The target was a HicA family toxin of a type II toxin-antitoxin system from the Patescibacteria group.

Target sequence: MGEYADVKRKKILRMLEWLKTQSGFSVDNGGDHQWVIRHIAWKRPFPISFKHEVMNKFILKELVGKIVATGVCTKEQFDEHLK

Starting binder sequence: SLAKIYLKKLIKVVKKTNKNDDYPFRALLASVFFKVNEKQKKKILKKIIKEVKKNPSKYSEPLFYSLFFAAEKIKSKELEKKLEEILEEHRKNQ

Structure prediction before any mutation:
């Protein structure tokens, strides 16, 4: 079982509520059970799905990398908000 | 080869993908990109872009964002430009 192997929708939604409060971030409705995460440094929003009970770990790994790269948090700080 | 198997599966899934059900494709693409080398990523992405170009209006904007992120990850300005052109066509037909 690898990193982020069992991250459920409820935890993702909680993390998104925290992310909305961070500098440069917004979270918008992407339609069809999707959210789009925007950051002022990103050319394109990052789409995530809330249709499924468990978030795909590879999509989550991609998202974490992009969030940490903005400097708003460390990976360790991000992981605390995913609990 | 394993990369060839992944490409066939990705093409099969993208052909079944539409505005209402693009998550299986996006999840598979992300998974494959963690499993193949950089040369294989580019080859796979080229084939996917060719397929999507056949009818861009079929797909959601989030699907295009996922493809664009894949092109950025492999640092392919060529594929980024192709995707920008296709996304522009998609927006004209929405």

Every structure and binding effect described here is a prediction model's plausible guess, not a measurement.

## Round 1: positions 26 and 69

The binder first received p.Arg26Ile in helix 2 and p.Phe69Glu in helix 4. Arg26 had hydrogen-bonded to the target's Gln34 and Pro47 backbone, while Phe69 lay against target Arg44, Pro45, Phe46 and Lys66. The calculation disfavored the pair. Ile26 only grazed target Ile59, and Glu69 formed a salt bridge with Lys66 but left Arg44 and Pro45. Either mutation could have been responsible.

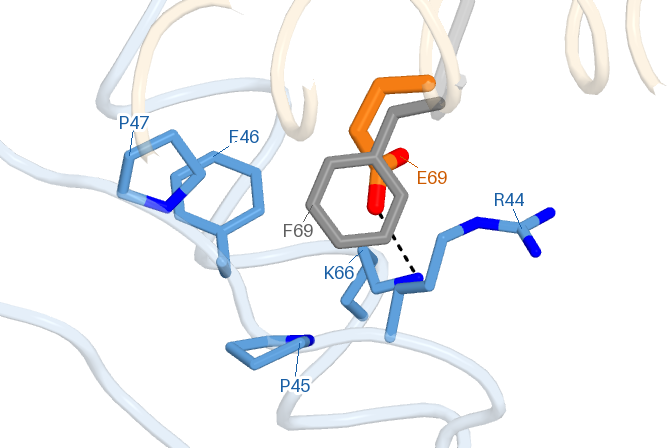
Binder p.Phe69Glu, with the old side chain gray, the new one orange, and target Arg44, Pro45, Phe46 and Lys66 blue. Each close-up shows one of several predicted models, with close polar atoms joined by dashes; the text counts only contacts that most of the models share.

## Round 2: position 31

The mutation p.Ser31Ala removed a hydroxyl from a residue touching target Phe58. The predicted effect was neutral. Alanine kept the contact, suggesting that the hydroxyl contributed little.

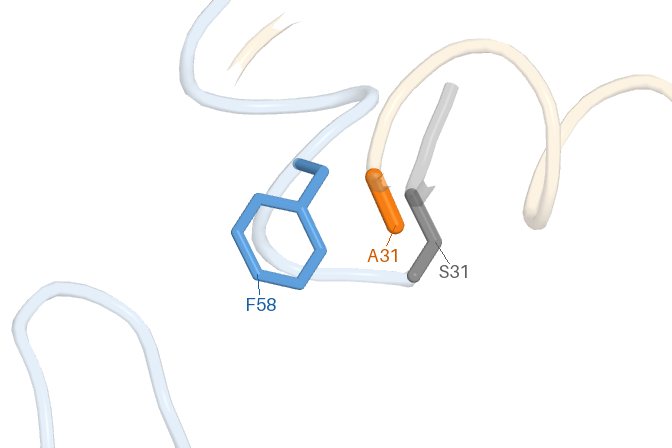
Binder p.Ser31Ala beside target Phe58.

## Round 3: position 62

In helix 4, p.Pro62Tyr replaced a proline resting against target Gln34 and Pro47. By the model, this variant was more likely to bind, and it became the parent sequence. Tyrosine retained both neighbors, reached target Val36 and hydrogen-bonded to the backbone of target Gly30. Its long aromatic side chain and polar tip probably covered strand surface that proline could not reach.

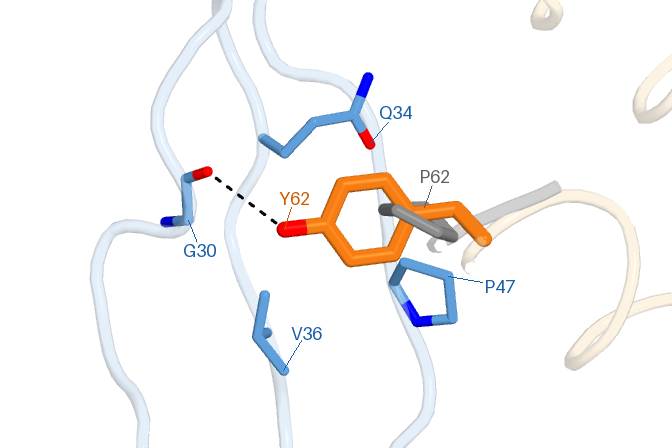
Binder p.Pro62Tyr with target Gly30, Gln34, Val36 and Pro47.

## Round 4: position 69

With p.Phe69Asn, a small amide replaced the ring beside target Arg44, Pro45, Phe46 and Lys66. The calculation favored the mutation, which was kept. Asn69 gave up the ring's contacts for a hydrogen bond to the Pro45 backbone, and binder Glu80 gained a salt bridge with target Lys43. Satisfying that backbone group may have been worth more than nonpolar coverage.

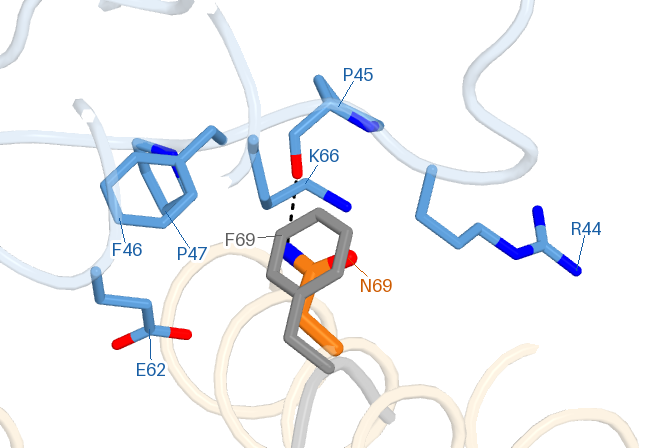
Binder p.Phe69Asn near target Arg44, Pro45, Phe46 and Lys66.

## Round 5: positions 65 and 70

Opposite charges entered helix 4 through p.Tyr65Asp and p.Ala70Lys. Tyr65 had touched target Arg44, Pro45 and Pro47, whereas Ala70 had no consistent partner. The predicted effect was positive, and both joined the parent sequence.

Asp65 preserved the tyrosine's contacts and added a salt bridge with Arg44, which also paired with binder Glu61. Lys70 paired with target Glu62. Charge complementarity probably outweighed the loss of contacts with target Asn56, although neither mutation's share was isolated.

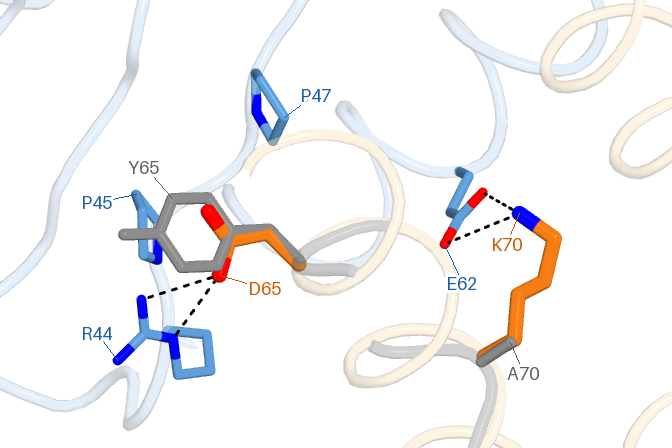
Binder p.Tyr65Asp and p.Ala70Lys with target Arg44, Pro45, Pro47 and Glu62.

## Round 6: position 87

In helix 5, p.Leu87Glu altered a residue lying against target Arg44. The model rated binding about as likely as before, so leucine stayed. Glu87 formed a salt bridge with Arg44 while binder Glu61 lost its own, so one ion pair seemingly just replaced another.

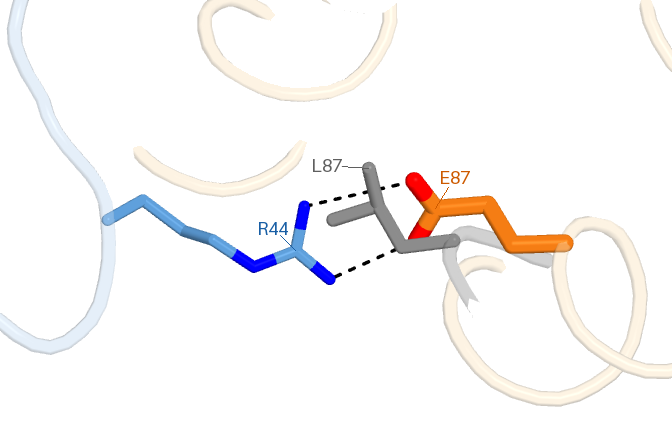
Binder p.Leu87Glu beside target Arg44.

## Round 7: positions 34 and 91

Next came p.Phe34Leu and p.Arg91Trp. Phe34 had contacted Phe58 and Lys61 on a target helix, and Arg91 sat near the similarly charged target Arg44. The predicted effect was negative. Leu34 kept only Phe58, Trp91 found no lasting partner, and binder Ala30 lost contact with target Ile59. Reduced coverage of the helix was a possible cause, but the tryptophan could also have contributed.

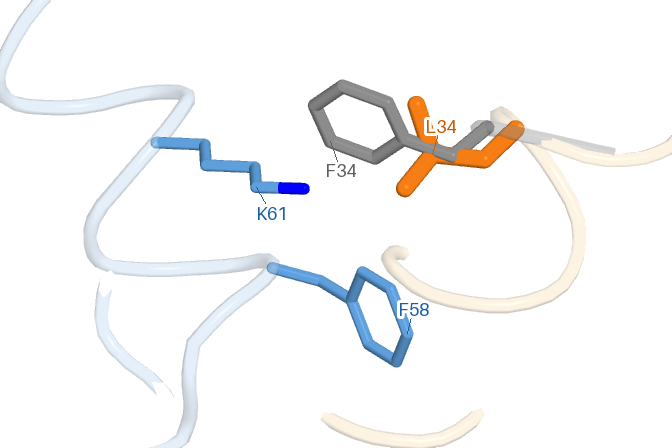
Binder p.Phe34Leu against target Phe58 and Lys61.

## Round 8: position 26

The mutation p.Arg26Ser shortened the side chain bonded to the target's Gln34 and Pro47 backbone. The calculation was indifferent, and the parent sequence stood. Serine lost both hydrogen bonds and merely brushed target Ile59, implying that those bonds gave little net benefit.

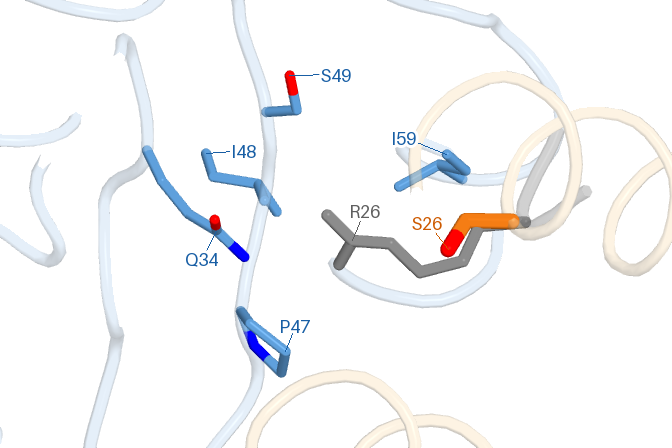
Binder p.Arg26Ser with target Gln34, Pro47 and Ile59.

## Round 9: positions 23 and 26

This round combined p.Tyr23Phe, at a residue touching target Ser49 and His52, with p.Arg26Lys, at the partner of target Gln34 and Pro47. Predicted binding was essentially unchanged, and neither was kept. Phe23 retained its neighbors and added target Asn56, while Lys26 bonded only to Gln34. The ring alone appeared sufficient at position 23.

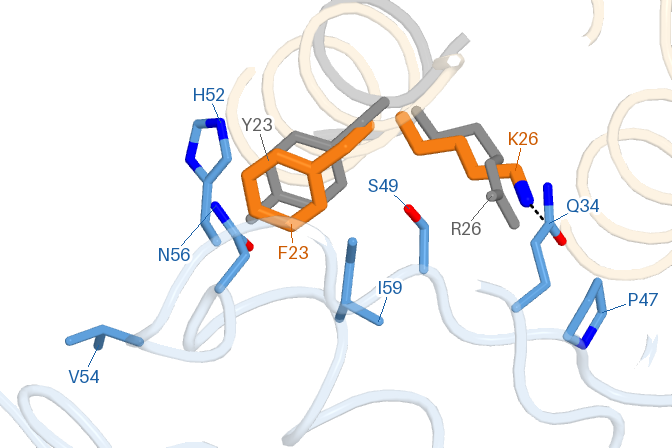
Binder p.Tyr23Phe and p.Arg26Lys with target Gln34, Pro47, Ser49, His52 and Asn56.

## Round 10: position 26

Tested alone, p.Arg26Lys again replaced the arginine linking target Gln34 and Pro47. It was neither favored nor disfavored by the calculation. Lysine held the Gln34 hydrogen bond, and the lost bond to the Pro47 backbone seemed dispensable.

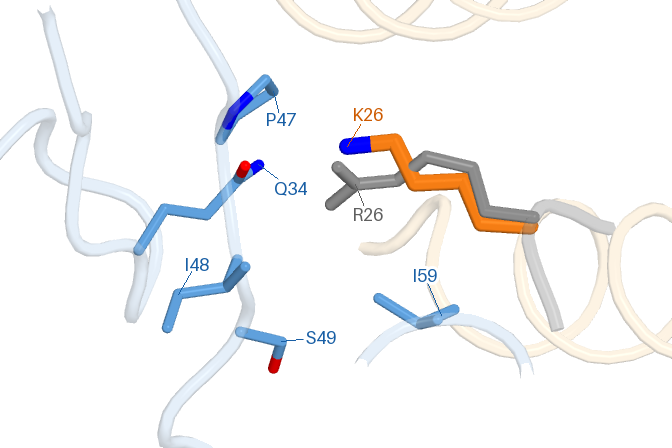
Binder p.Arg26Lys near target Gln34 and Pro47.

## Round 11: position 34

With p.Phe34Arg, a cation replaced the ring against target Phe58 and Lys61. The model showed no clear preference, so phenylalanine remained. Arg34 still touched Phe58 but brought its charge near Lys61. New hydrogen bonds from binder Tyr23 to the backbone of target Val54 and Asn56 may have offset any repulsion.

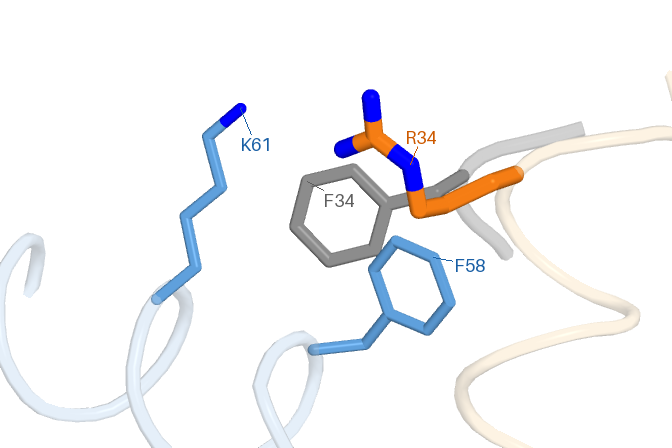
Binder p.Phe34Arg beside target Phe58 and Lys61.

## Round 12: position 26

The mutation p.Arg26Leu put a hydrocarbon where arginine had bonded to target Gln34 and Pro47. Its predicted effect was negligible, and it was set aside. Leucine made only glancing contact with target Ile59, further suggesting that this parent sequence depended little on position 26.

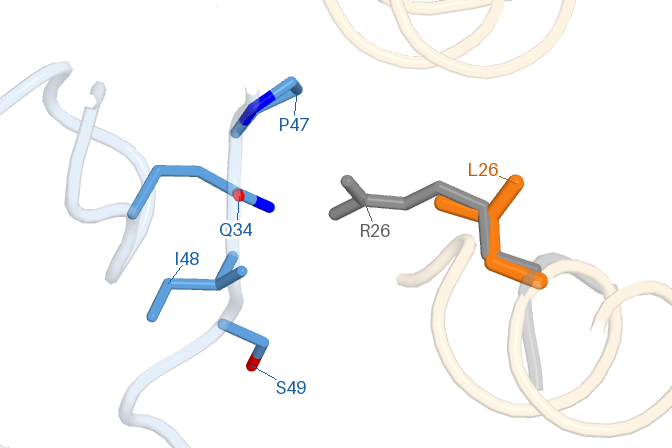
Binder p.Arg26Leu near target Gln34 and Pro47.

## Round 13: position 34

The ring touching target Phe58 and Lys61 was enlarged by p.Phe34Trp. Binding was about equally likely by the model, leaving the parent sequence in place. Tryptophan met the same residues, so its extra surface apparently added little.

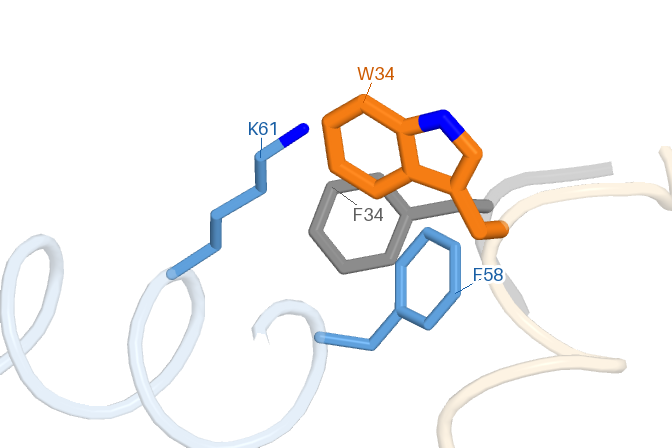
Binder p.Phe34Trp against target Phe58 and Lys61.

## Round 14: positions 65 and 72

Together, p.Asp65Asn and p.Glu72Gln neutralized the acids paired with target Arg44 and Lys66, respectively. The model judged this variant less likely to bind. Each amide kept its partner through a hydrogen bond instead of a salt bridge. Because the side-chain shapes hardly changed, the result pointed to a role for negative charge at one or both positions.

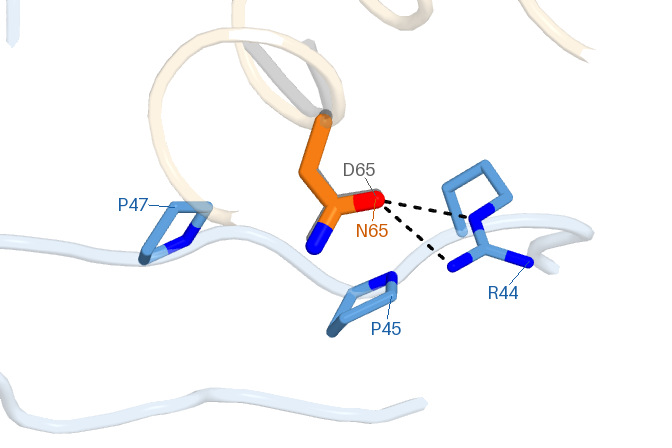
Binder p.Asp65Asn with target Arg44, Pro45 and Pro47.

## Round 15: position 69

In p.Asn69His, an imidazole replaced the amide bonded to the target's Pro45 backbone. The calculation rated the two about equally, and asparagine stayed. Histidine kept that bond, added others to the target's Arg44 backbone and Lys66, and touched target Phe46. The contacts did not explain why these additions brought no predicted gain.

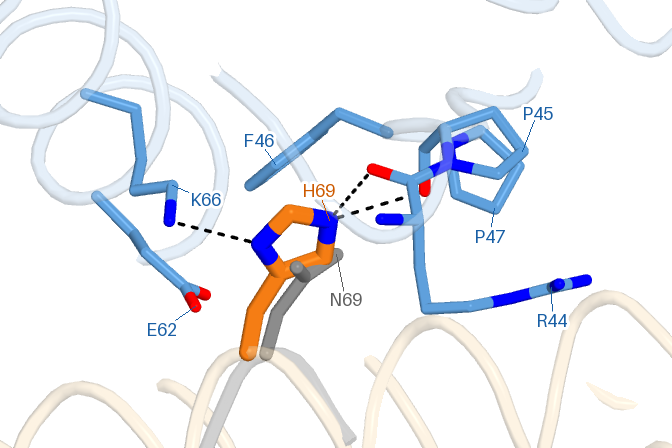
Binder p.Asn69His with target Arg44, Pro45, Phe46 and Lys66.

## Round 16: position 69

The mutation p.Asn69Asp turned the same amide, the partner of target Pro45, into a carboxylate. The predicted effect was strongly negative. Asp69 gained a salt bridge with target Lys66, but lost the backbone bond and lay near the negative target Glu62. Binder Glu61 and Asp65 also lost their salt bridges with target Arg44. A carboxylate cannot donate a hydrogen bond to a backbone carbonyl, and this, together with repulsion, probably unsettled the surrounding contacts.

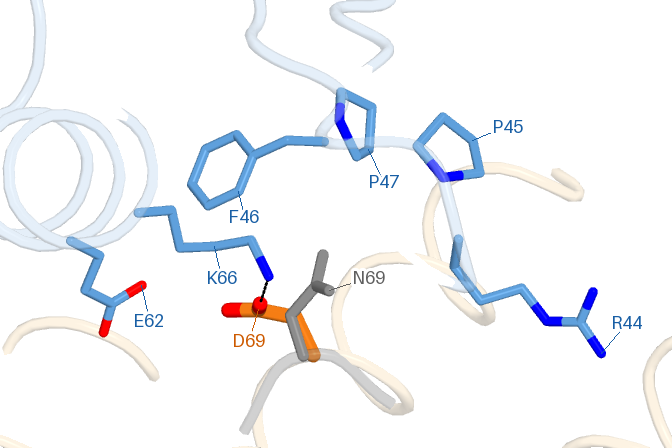
Binder p.Asn69Asp with target Arg44, Pro45, Glu62 and Lys66.

## The resulting design

The best design came from round 5 and carried p.Pro62Tyr, p.Tyr65Asp, p.Phe69Asn and p.Ala70Lys. By the model, it was far more likely to bind than the starting binder, and its interface was predicted with confidence.

Final binder sequence: SLAKIYLKKLIKVVKKTNKNDDYPFRALLASVFFKVNEKQKKKILKKIIKEVKKNPSKYSEYLFDSLFNKAEKIKSKELEKKLEEILEEHRKNQ

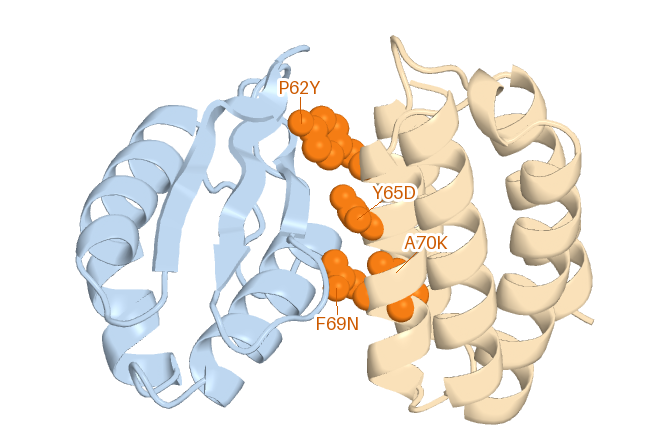
The final complex, with the target pale blue, the binder pale orange and the mutated side chains as orange spheres.

The predictions favored a binder whose helix 4 matched the target's polar groups and charges. This meant tyrosine at 62, reaching target Gly30 and Val36, and a hydrogen-bond donor, asparagine or histidine, at 69 for the target's Pro45 backbone. Acids at 65 and 72 faced target Arg44 and Lys66, and lysine at 70 faced target Glu62, although these charges were tested only in double mutants.

On helix 2, binder Ala30, Ser31 and Phe34 covered target Phe58. Position 31 also accepted alanine, position 34 accepted the large tryptophan and arginine, and position 26 tolerated varied chemistry. The calculations disfavored neutralizing 65 and 72 together, combining leucine at 34 with tryptophan at 91, and, above all, placing aspartate at 69.